Student: The target is a gibberellin regulated protein from Synechococcales: MNRLTLVLVLLAAGCLASGTARAQDYDMFPSKAAAEQRAKELKCSGVFAMGKDWMPCQNFEAYQKAVSKEK

The starting nanobody is: EVQLLESGGGEVQPGGSLRLSCAASGFTLSDYAMSWYRQAPGKQREWVSIIITSGATAYAESVKGRFTISRDNAKNTLYLQMSSLRAEDTAVYYCARRIGEGGIVIFNEDSLYWGQGTLVTVKP

Co-folded model of the target and the binder:
């Protein structure tokens, strides 16, 4: 593959990253386990449902406080 | 250009109701998570509510059960229906949208577009 093909693949990968949503919503995961892992990184406990997905921490307010401390 | 214009504030008695509006221009409102914040005199701005792109919502504990966030995508307008208002709800209310696309949002003033705000006064 030449360098132009590699550039096109990188652009497509960028589009795939944005293809999961609109401009994105917070740390939302299709699995509870992924949200639990993120909660550990944020140093909060628990997970909560947000629509069809899972988010870290006990609730959205706890998530906001945790993520603002992380920077 | 992204613009947010809040309206609907005013004076109410305790237990009263108001509906705030936030007219959005320069972007499609339903493509972004949208939030309400408020700032009481002498205090830091605090988060009130969010509606994400899927339509799921969350609320600060202090307003849960009394406030309802919603949107009208045809009018490109965000709403906050406030009921059972209390003196501690007195504040300037702001709607907000994230500046960037995708990824994780950091909650601070540098990461959000803000409107100019609308004042809600709950008289004692």
């Amino acid at each position: 593959m030449n360098r132009l093909t590699l550039v096109l693949v990188l652009l497509a990968a960028g589009c795939l990253a944005s293809g999961t949503a609109r401009a994105q919503d917070y740390d939302m995961f299709p699995s509870k386990a992924a949200a639990e892992q993120r909660a550990k990184e944020l140093k909060c406990s628990g997970v909560f449902a947000m629509g069809k997905d899972w988010m870290p921490c006990q609730n959205f307010e706890a998530y906001q406080k945790a993520v603002s401390k992380e920077k | 250009e992204v613009q947010l214009l809040e309206s609907g504030g005013g004076e109410v008695q305790p237990g009263g109701s108001l509906r705030l509006s936030c007219a959005a221009s320069g972007f499609t409102l339903s493509d972004y998570a949208m939030s309400w914040y408020r700032q009481a005199p002498g205090k830091q701005r605090e988060w009130v509510s969010i509606i994400i792109t899927s339509g799921a919502t969350a609320y600060a504990e202090s307003v849960k059960g009394r406030f309802t966030i919603s949107r009208d995508n045809a009018k490109n307008t965000l709403y906050l229906q406030m009921s059972s208002l209390r003196a501690e709800d007195t504040a300037v209310y702001y709607c907000a949208r994230r500046i960037g696309e995708g990824g994780i949002v950091i909650f601070n003033e540098d990461s959000l577009y803000w409107g100019q705000g609308t004042l809600v006064t709950v008289k004692p």

Everything said here about structure and binding is computed, not measured.

Numbering each chain sequentially, what happens on changing the binder's isoleucine 52 to valine?

Tutor: Ile52, in CDR2, rests against the target's Asp25, Tyr26, Met28 and Met50. Predicted binding is stronger with valine, so this variant becomes the reference, the design we build on and compare against. Val52 keeps only the Asp25 and Met28 contacts; a smaller side chain may fit more comfortably.

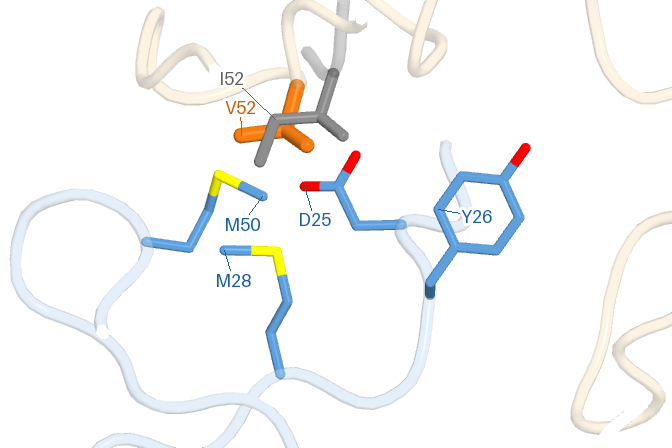
Isoleucine 52 (gray) to valine (orange), with target Asp25, Tyr26, Met28 and Met50 in blue. These views use one predicted model apiece and draw its polar contacts as dashes; a bond that most other predictions lack is treated as absent in the text.

Student: What about alanine 33 to histidine with arginine 98 to tyrosine?

Tutor: Ala33 in CDR1 and Arg98 in CDR3 both lie against target Tyr26. The calculation favors the pair, and both are kept. The binder shifts: His33 grazes target Met28, Tyr98 grazes Phe60 and Gln64, and binder Phe107 gains target Met55. That repositioning may explain the gain, but neither substitution can be credited alone.

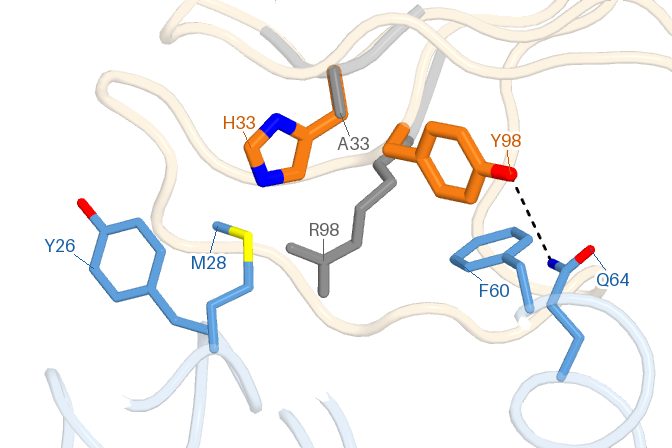
Alanine 33 to histidine and arginine 98 to tyrosine, overlaid in the new pose, with target Tyr26, Met28, Phe60 and Gln64.

Student: And the binder's isoleucine 50 to methionine?

Tutor: This CDR2 residue leans on target Phe60. The variant is expected to be a weaker binder. Methionine meets the same ring, so the contacts don't explain the loss.

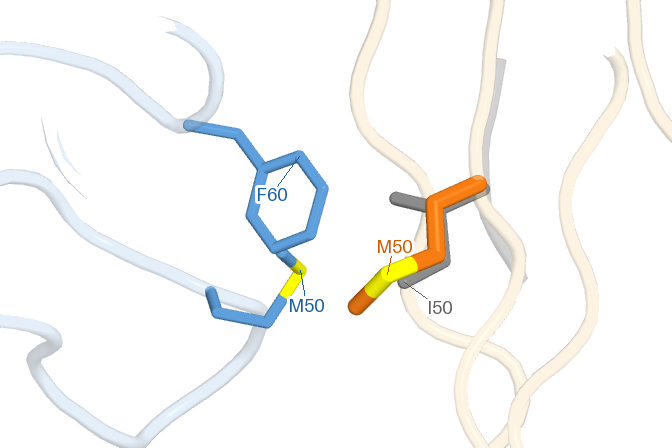
Binder isoleucine 50 to methionine, with target Met50 and Phe60.

Student: How does tyrosine 98 to histidine fare with valine 105 to glutamate?

Tutor: In CDR3, Tyr98 brushes target Phe60 and Gln64, while Val105 brushes Asp25 and Tyr26. The pair is disfavored by the calculation. In a shifted pose, His98 meets target Tyr26, and Glu105 forms a salt bridge with target Arg38 and touches Val67. Repulsion from nearby target Glu70, or binder Phe107 losing Met55, may outweigh those gains.

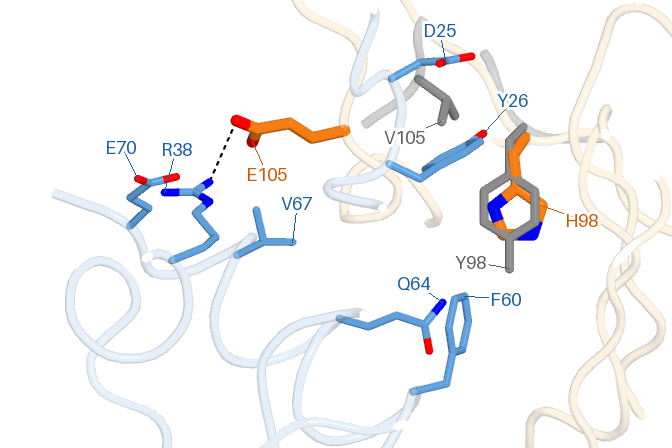
Tyrosine 98 to histidine and valine 105 to glutamate, overlaid in the new pose, with target Tyr26, Arg38, Val67 and Glu70.

Student: What of histidine 33 to valine with glycine 103 to leucine?

Tutor: His33 lightly touches target Met28, and Gly103, in CDR3, skims target Tyr26. Predicted binding is weaker. The binder moves, leaving Val33 without a steady partner and Leu103 just reaching target Ala23 and Tyr26. Neither hydrophobic side chain seems to find much to cover.

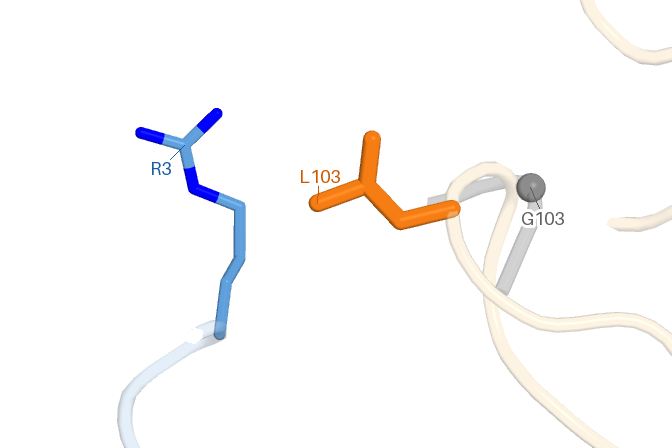
Glycine 103 to leucine, overlaid in the new pose, with target Arg3.

Student: And histidine 33 to tyrosine alone?

Tutor: Again, His33 starts with only a light touch on target Met28. The substitution is predicted to be damaging. Tyr33 sits more fully against Met28, so more contact need not mean a better design; the cause is unclear.

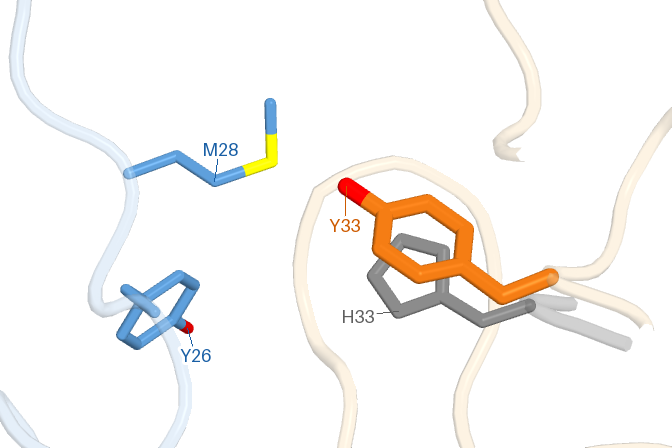
Histidine 33 to tyrosine, with target Tyr26 and Met28.

Student: What about alanine 56 to glutamine with phenylalanine 107 to asparagine?

Tutor: Ala56, in CDR2, contacts target Met50, and Phe107, in CDR3, nestles against target Met55, Phe60 and Tyr63. Predicted binding is far weaker, and the variant cannot be placed reliably. Trading an aromatic ring for a small polar amide probably sacrifices hydrophobic packing, though Gln56 may contribute.

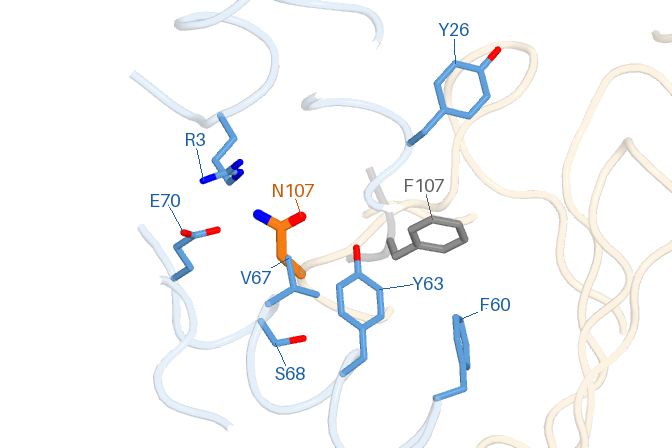
Phenylalanine 107 to asparagine, laid onto the reference pose, with target Tyr26, Phe60 and Tyr63.

Student: And glycine 100 to arginine with valine 105 to arginine?

Tutor: In CDR3, Gly100 has no steady partner, and Val105 only skims target Asp25 and Tyr26. This variant is expected to be a stronger binder and becomes the reference. Arg105 forms a salt bridge with Asp25 and backbone-to-backbone hydrogen bonds with target Gln24 and Tyr26. Binder His33 also gains a hydrogen bond to Asp25, while Arg100 just reaches target Ala23. Securing this target loop plausibly helps, although the two substitutions are not separated.

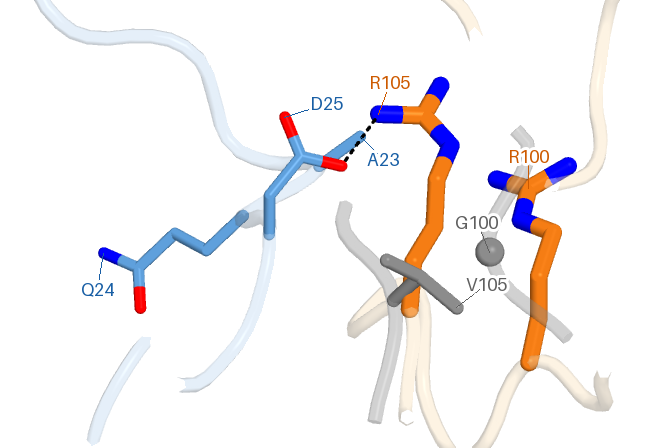
Glycine 100 and valine 105 each to arginine, with target Ala23, Gln24 and Asp25.

Student: What if we now take histidine 33 to alanine?

Tutor: His33 now lies against target Asp25 and hydrogen-bonds to it. The calculation disfavors alanine, which makes no lasting contact. The pose changes, and despite new contacts with target Gln64 and Val67, binder Trp47 loses target Glu61 and Phe107 loses target Met55. Histidine may help orient the binder.

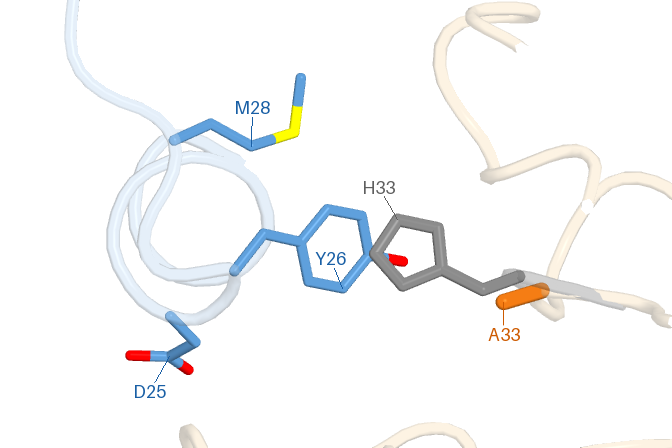
Histidine 33 to alanine, with target Asp25, Tyr26 and Met28.

Student: How about alanine 58 to glycine with phenylalanine 107 to asparagine?

Tutor: Ala58, in CDR2, rests on target Met50, while Phe107 contacts target Met28, Met55, Phe60 and Tyr63. The pair is predicted to be severely damaging, and no dependable pose emerges. Both Asn107 variants behave alike, which points toward the missing ring without isolating it.

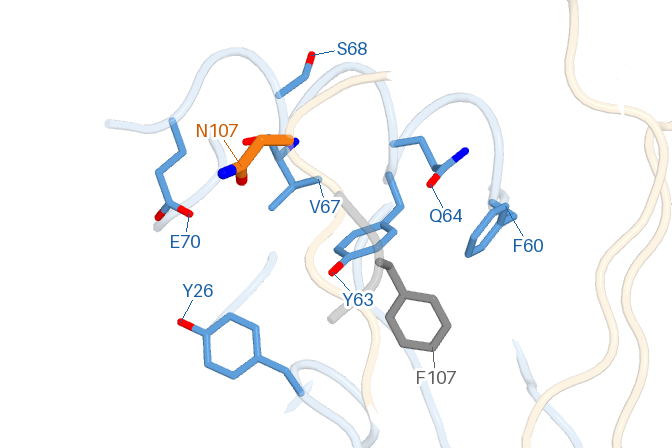
Phenylalanine 107 to asparagine, laid onto the reference pose, with target Phe60, Tyr63 and Gln64.

Student: And isoleucine 50 to tyrosine with arginine 105 to phenylalanine?

Tutor: Ile50 touches target Phe60, and Arg105 holds the target loop from Gln24 to Tyr26. This variant is expected to be a much weaker binder, and its placement is uncertain. Phenylalanine cannot form the salt bridge, and tyrosine may crowd Phe60; either could be responsible.

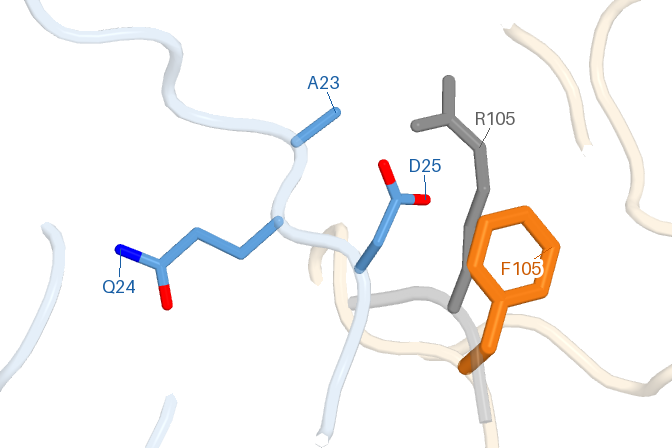
Arginine 105 to phenylalanine, laid onto the reference pose, with target Ala23, Gln24 and Asp25.

Student: What does valine 52 to phenylalanine do?

Tutor: Val52 now sits against target Met28 and Met50. Phenylalanine is strongly disfavored by the calculation. It reaches target Met50, Met55 and Phe60, but the binder shifts and His33 loses its hydrogen bond to target Asp25. With valine preferred over both isoleucine and phenylalanine, space here seems limited.

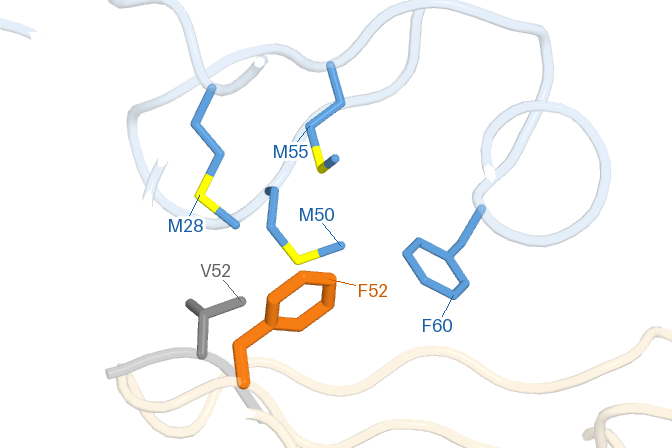
Valine 52 to phenylalanine, with target Met28, Met50, Met55 and Phe60.

Student: What about histidine 33 to tyrosine with alanine 58 to lysine?

Tutor: His33 bonds to target Asp25, and Ala58 meets target Met50. Predicted binding is much weaker. In an altered pose, Tyr33 only grazes target Met28, while Lys58 lies along target Phe48 and Met50 and hydrogen-bonds to the Ala49 backbone. Tyr33 is already disfavored alone, and the long lysine may add to the displacement.

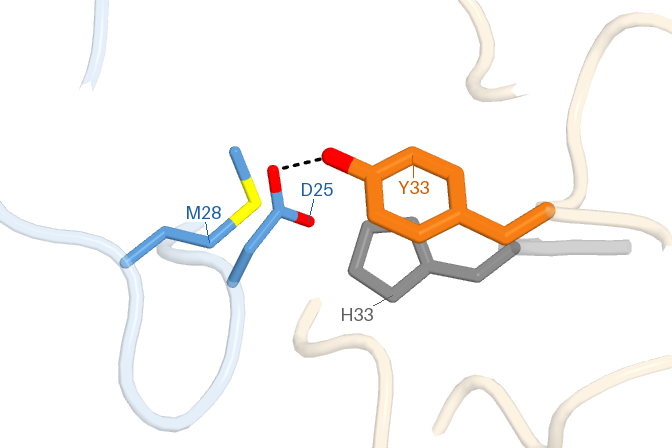
Histidine 33 to tyrosine, with target Asp25 and Met28.

Student: And phenylalanine 107 to isoleucine?

Tutor: Phe107 lies among target Met28, Met55, Phe60 and Tyr63. The substitution is predicted to be damaging. Ile107 finds no steady contact and the binder moves, breaking the His33 bond to target Asp25. Arg105 now pairs with target Glu70, close to the like-charged Arg38. Hydrophobicity alone appears insufficient at 107; the ring's size and shape probably matter.

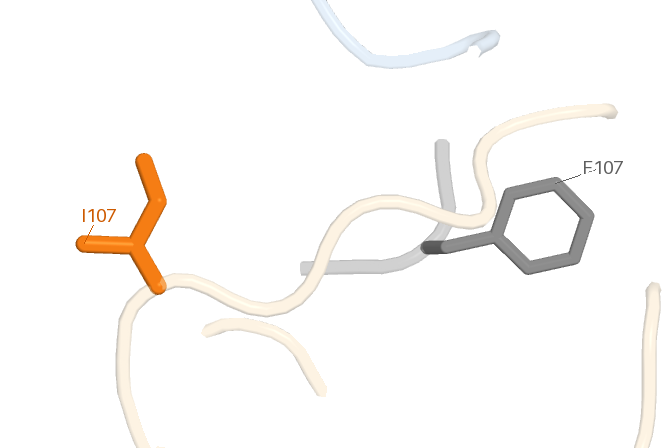
Phenylalanine 107 to isoleucine, overlaid in the new pose.

Student: How does glutamate 101 to aspartate fare?

Tutor: Glu101, in CDR3, has no consistent contact with the target. The change is predicted to be tolerated, with about the same outcome, so the reference keeps glutamate. Asp101 also lacks a partner and carries the same charge, which probably explains the indifference.

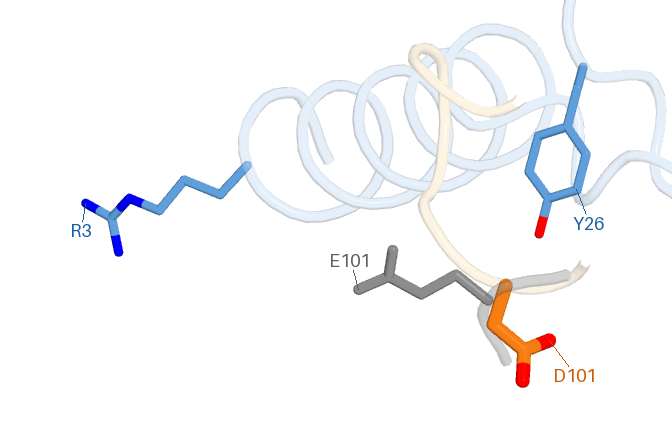
Glutamate 101 to aspartate, with target Arg3 and Tyr26.

Student: And threonine 53 to asparagine?

Tutor: Thr53, in CDR2, lightly touches target Asp25. Asparagine is predicted to be advantageous and joins the reference. It touches Asp25 just as lightly, so the contacts offer no explanation.

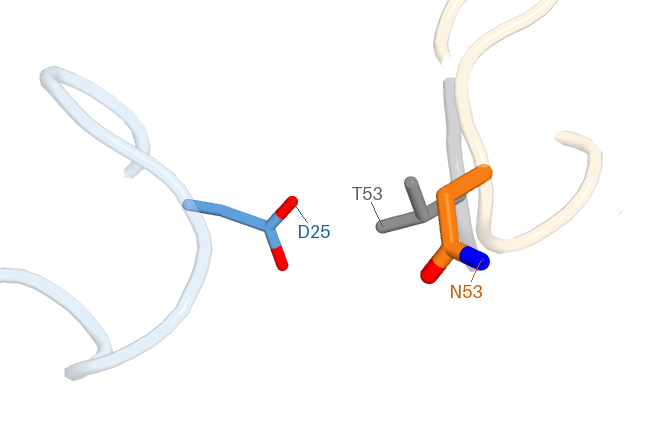
Threonine 53 to asparagine, with target Asp25.

Student: What about arginine 105 to serine with glutamate 109 to aspartate?

Tutor: Arg105 pairs with target Asp25 and the backbone on either side, while Glu109, also in CDR3, brushes target Gln64. Predicted binding is far weaker. The pose shifts and Ser105 has no steady partner, whereas Asp109 still brushes Gln64. Releasing the target loop is the likelier cause, though it is not tested alone.

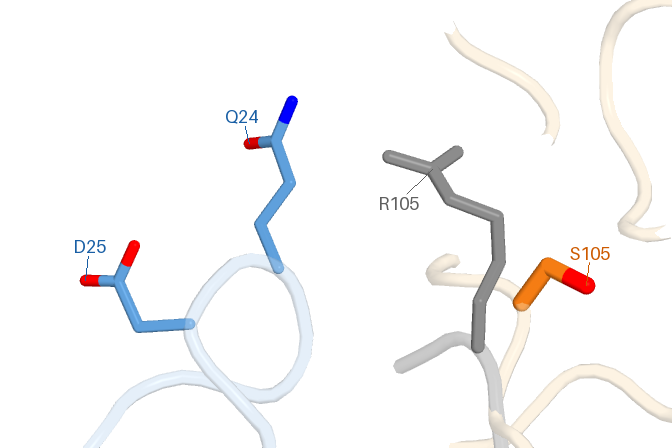
Arginine 105 to serine, with target Gln24 and Asp25.

Student: Which design comes out best overall?

Tutor: The one carrying His33, Val52, Asn53, Tyr98, Arg100 and Arg105: EVQLLESGGGEVQPGGSLRLSCAASGFTLSDYHMSWYRQAPGKQREWVSIIVNSGATAYAESVKGRFTISRDNAKNTLYLQMSSLRAEDTAVYYCARYIREGGIRIFNEDSLYWGQGTLVTVKP

Its predicted binding is far stronger than the starting design's, with moderate confidence in the modelled interface.

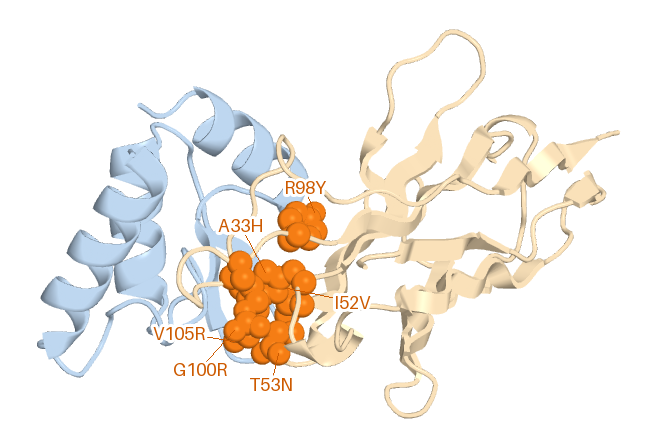
The final complex, with the target pale blue, the binder pale orange and side chains that differ from the start as orange spheres.

Student: So what does this target want from a binder?

Tutor: The predictions favor a close fit to its methionines and aromatic rings, together with a polar hold on its loop. At binder position 107 they favor phenylalanine, spanning target Met28, Met55, Phe60 and Tyr63. Binder Trp47 and Ile50 also cover Phe60, the compact Val52, Ala56 and Ala58 gather around target Met50, and framework Tyr37 hydrogen-bonds to target Gln64.

At 105, the favored designs carry arginine, which pairs with target Asp25 while its backbone bonds to Gln24 and Tyr26. Histidine is preferred at 33 and asparagine at 53, although neither is among the final model's main contacts.

The calculations argue against bulk at 52, replacing Ile50 or losing the ring at 107. Less directly, from paired substitutions, they discourage removing Arg105 or changing the alanines at 56 and 58. Extra contacts are no guarantee, since several disfavored variants gain new ones while giving up their hold on target Asp25 or Met55.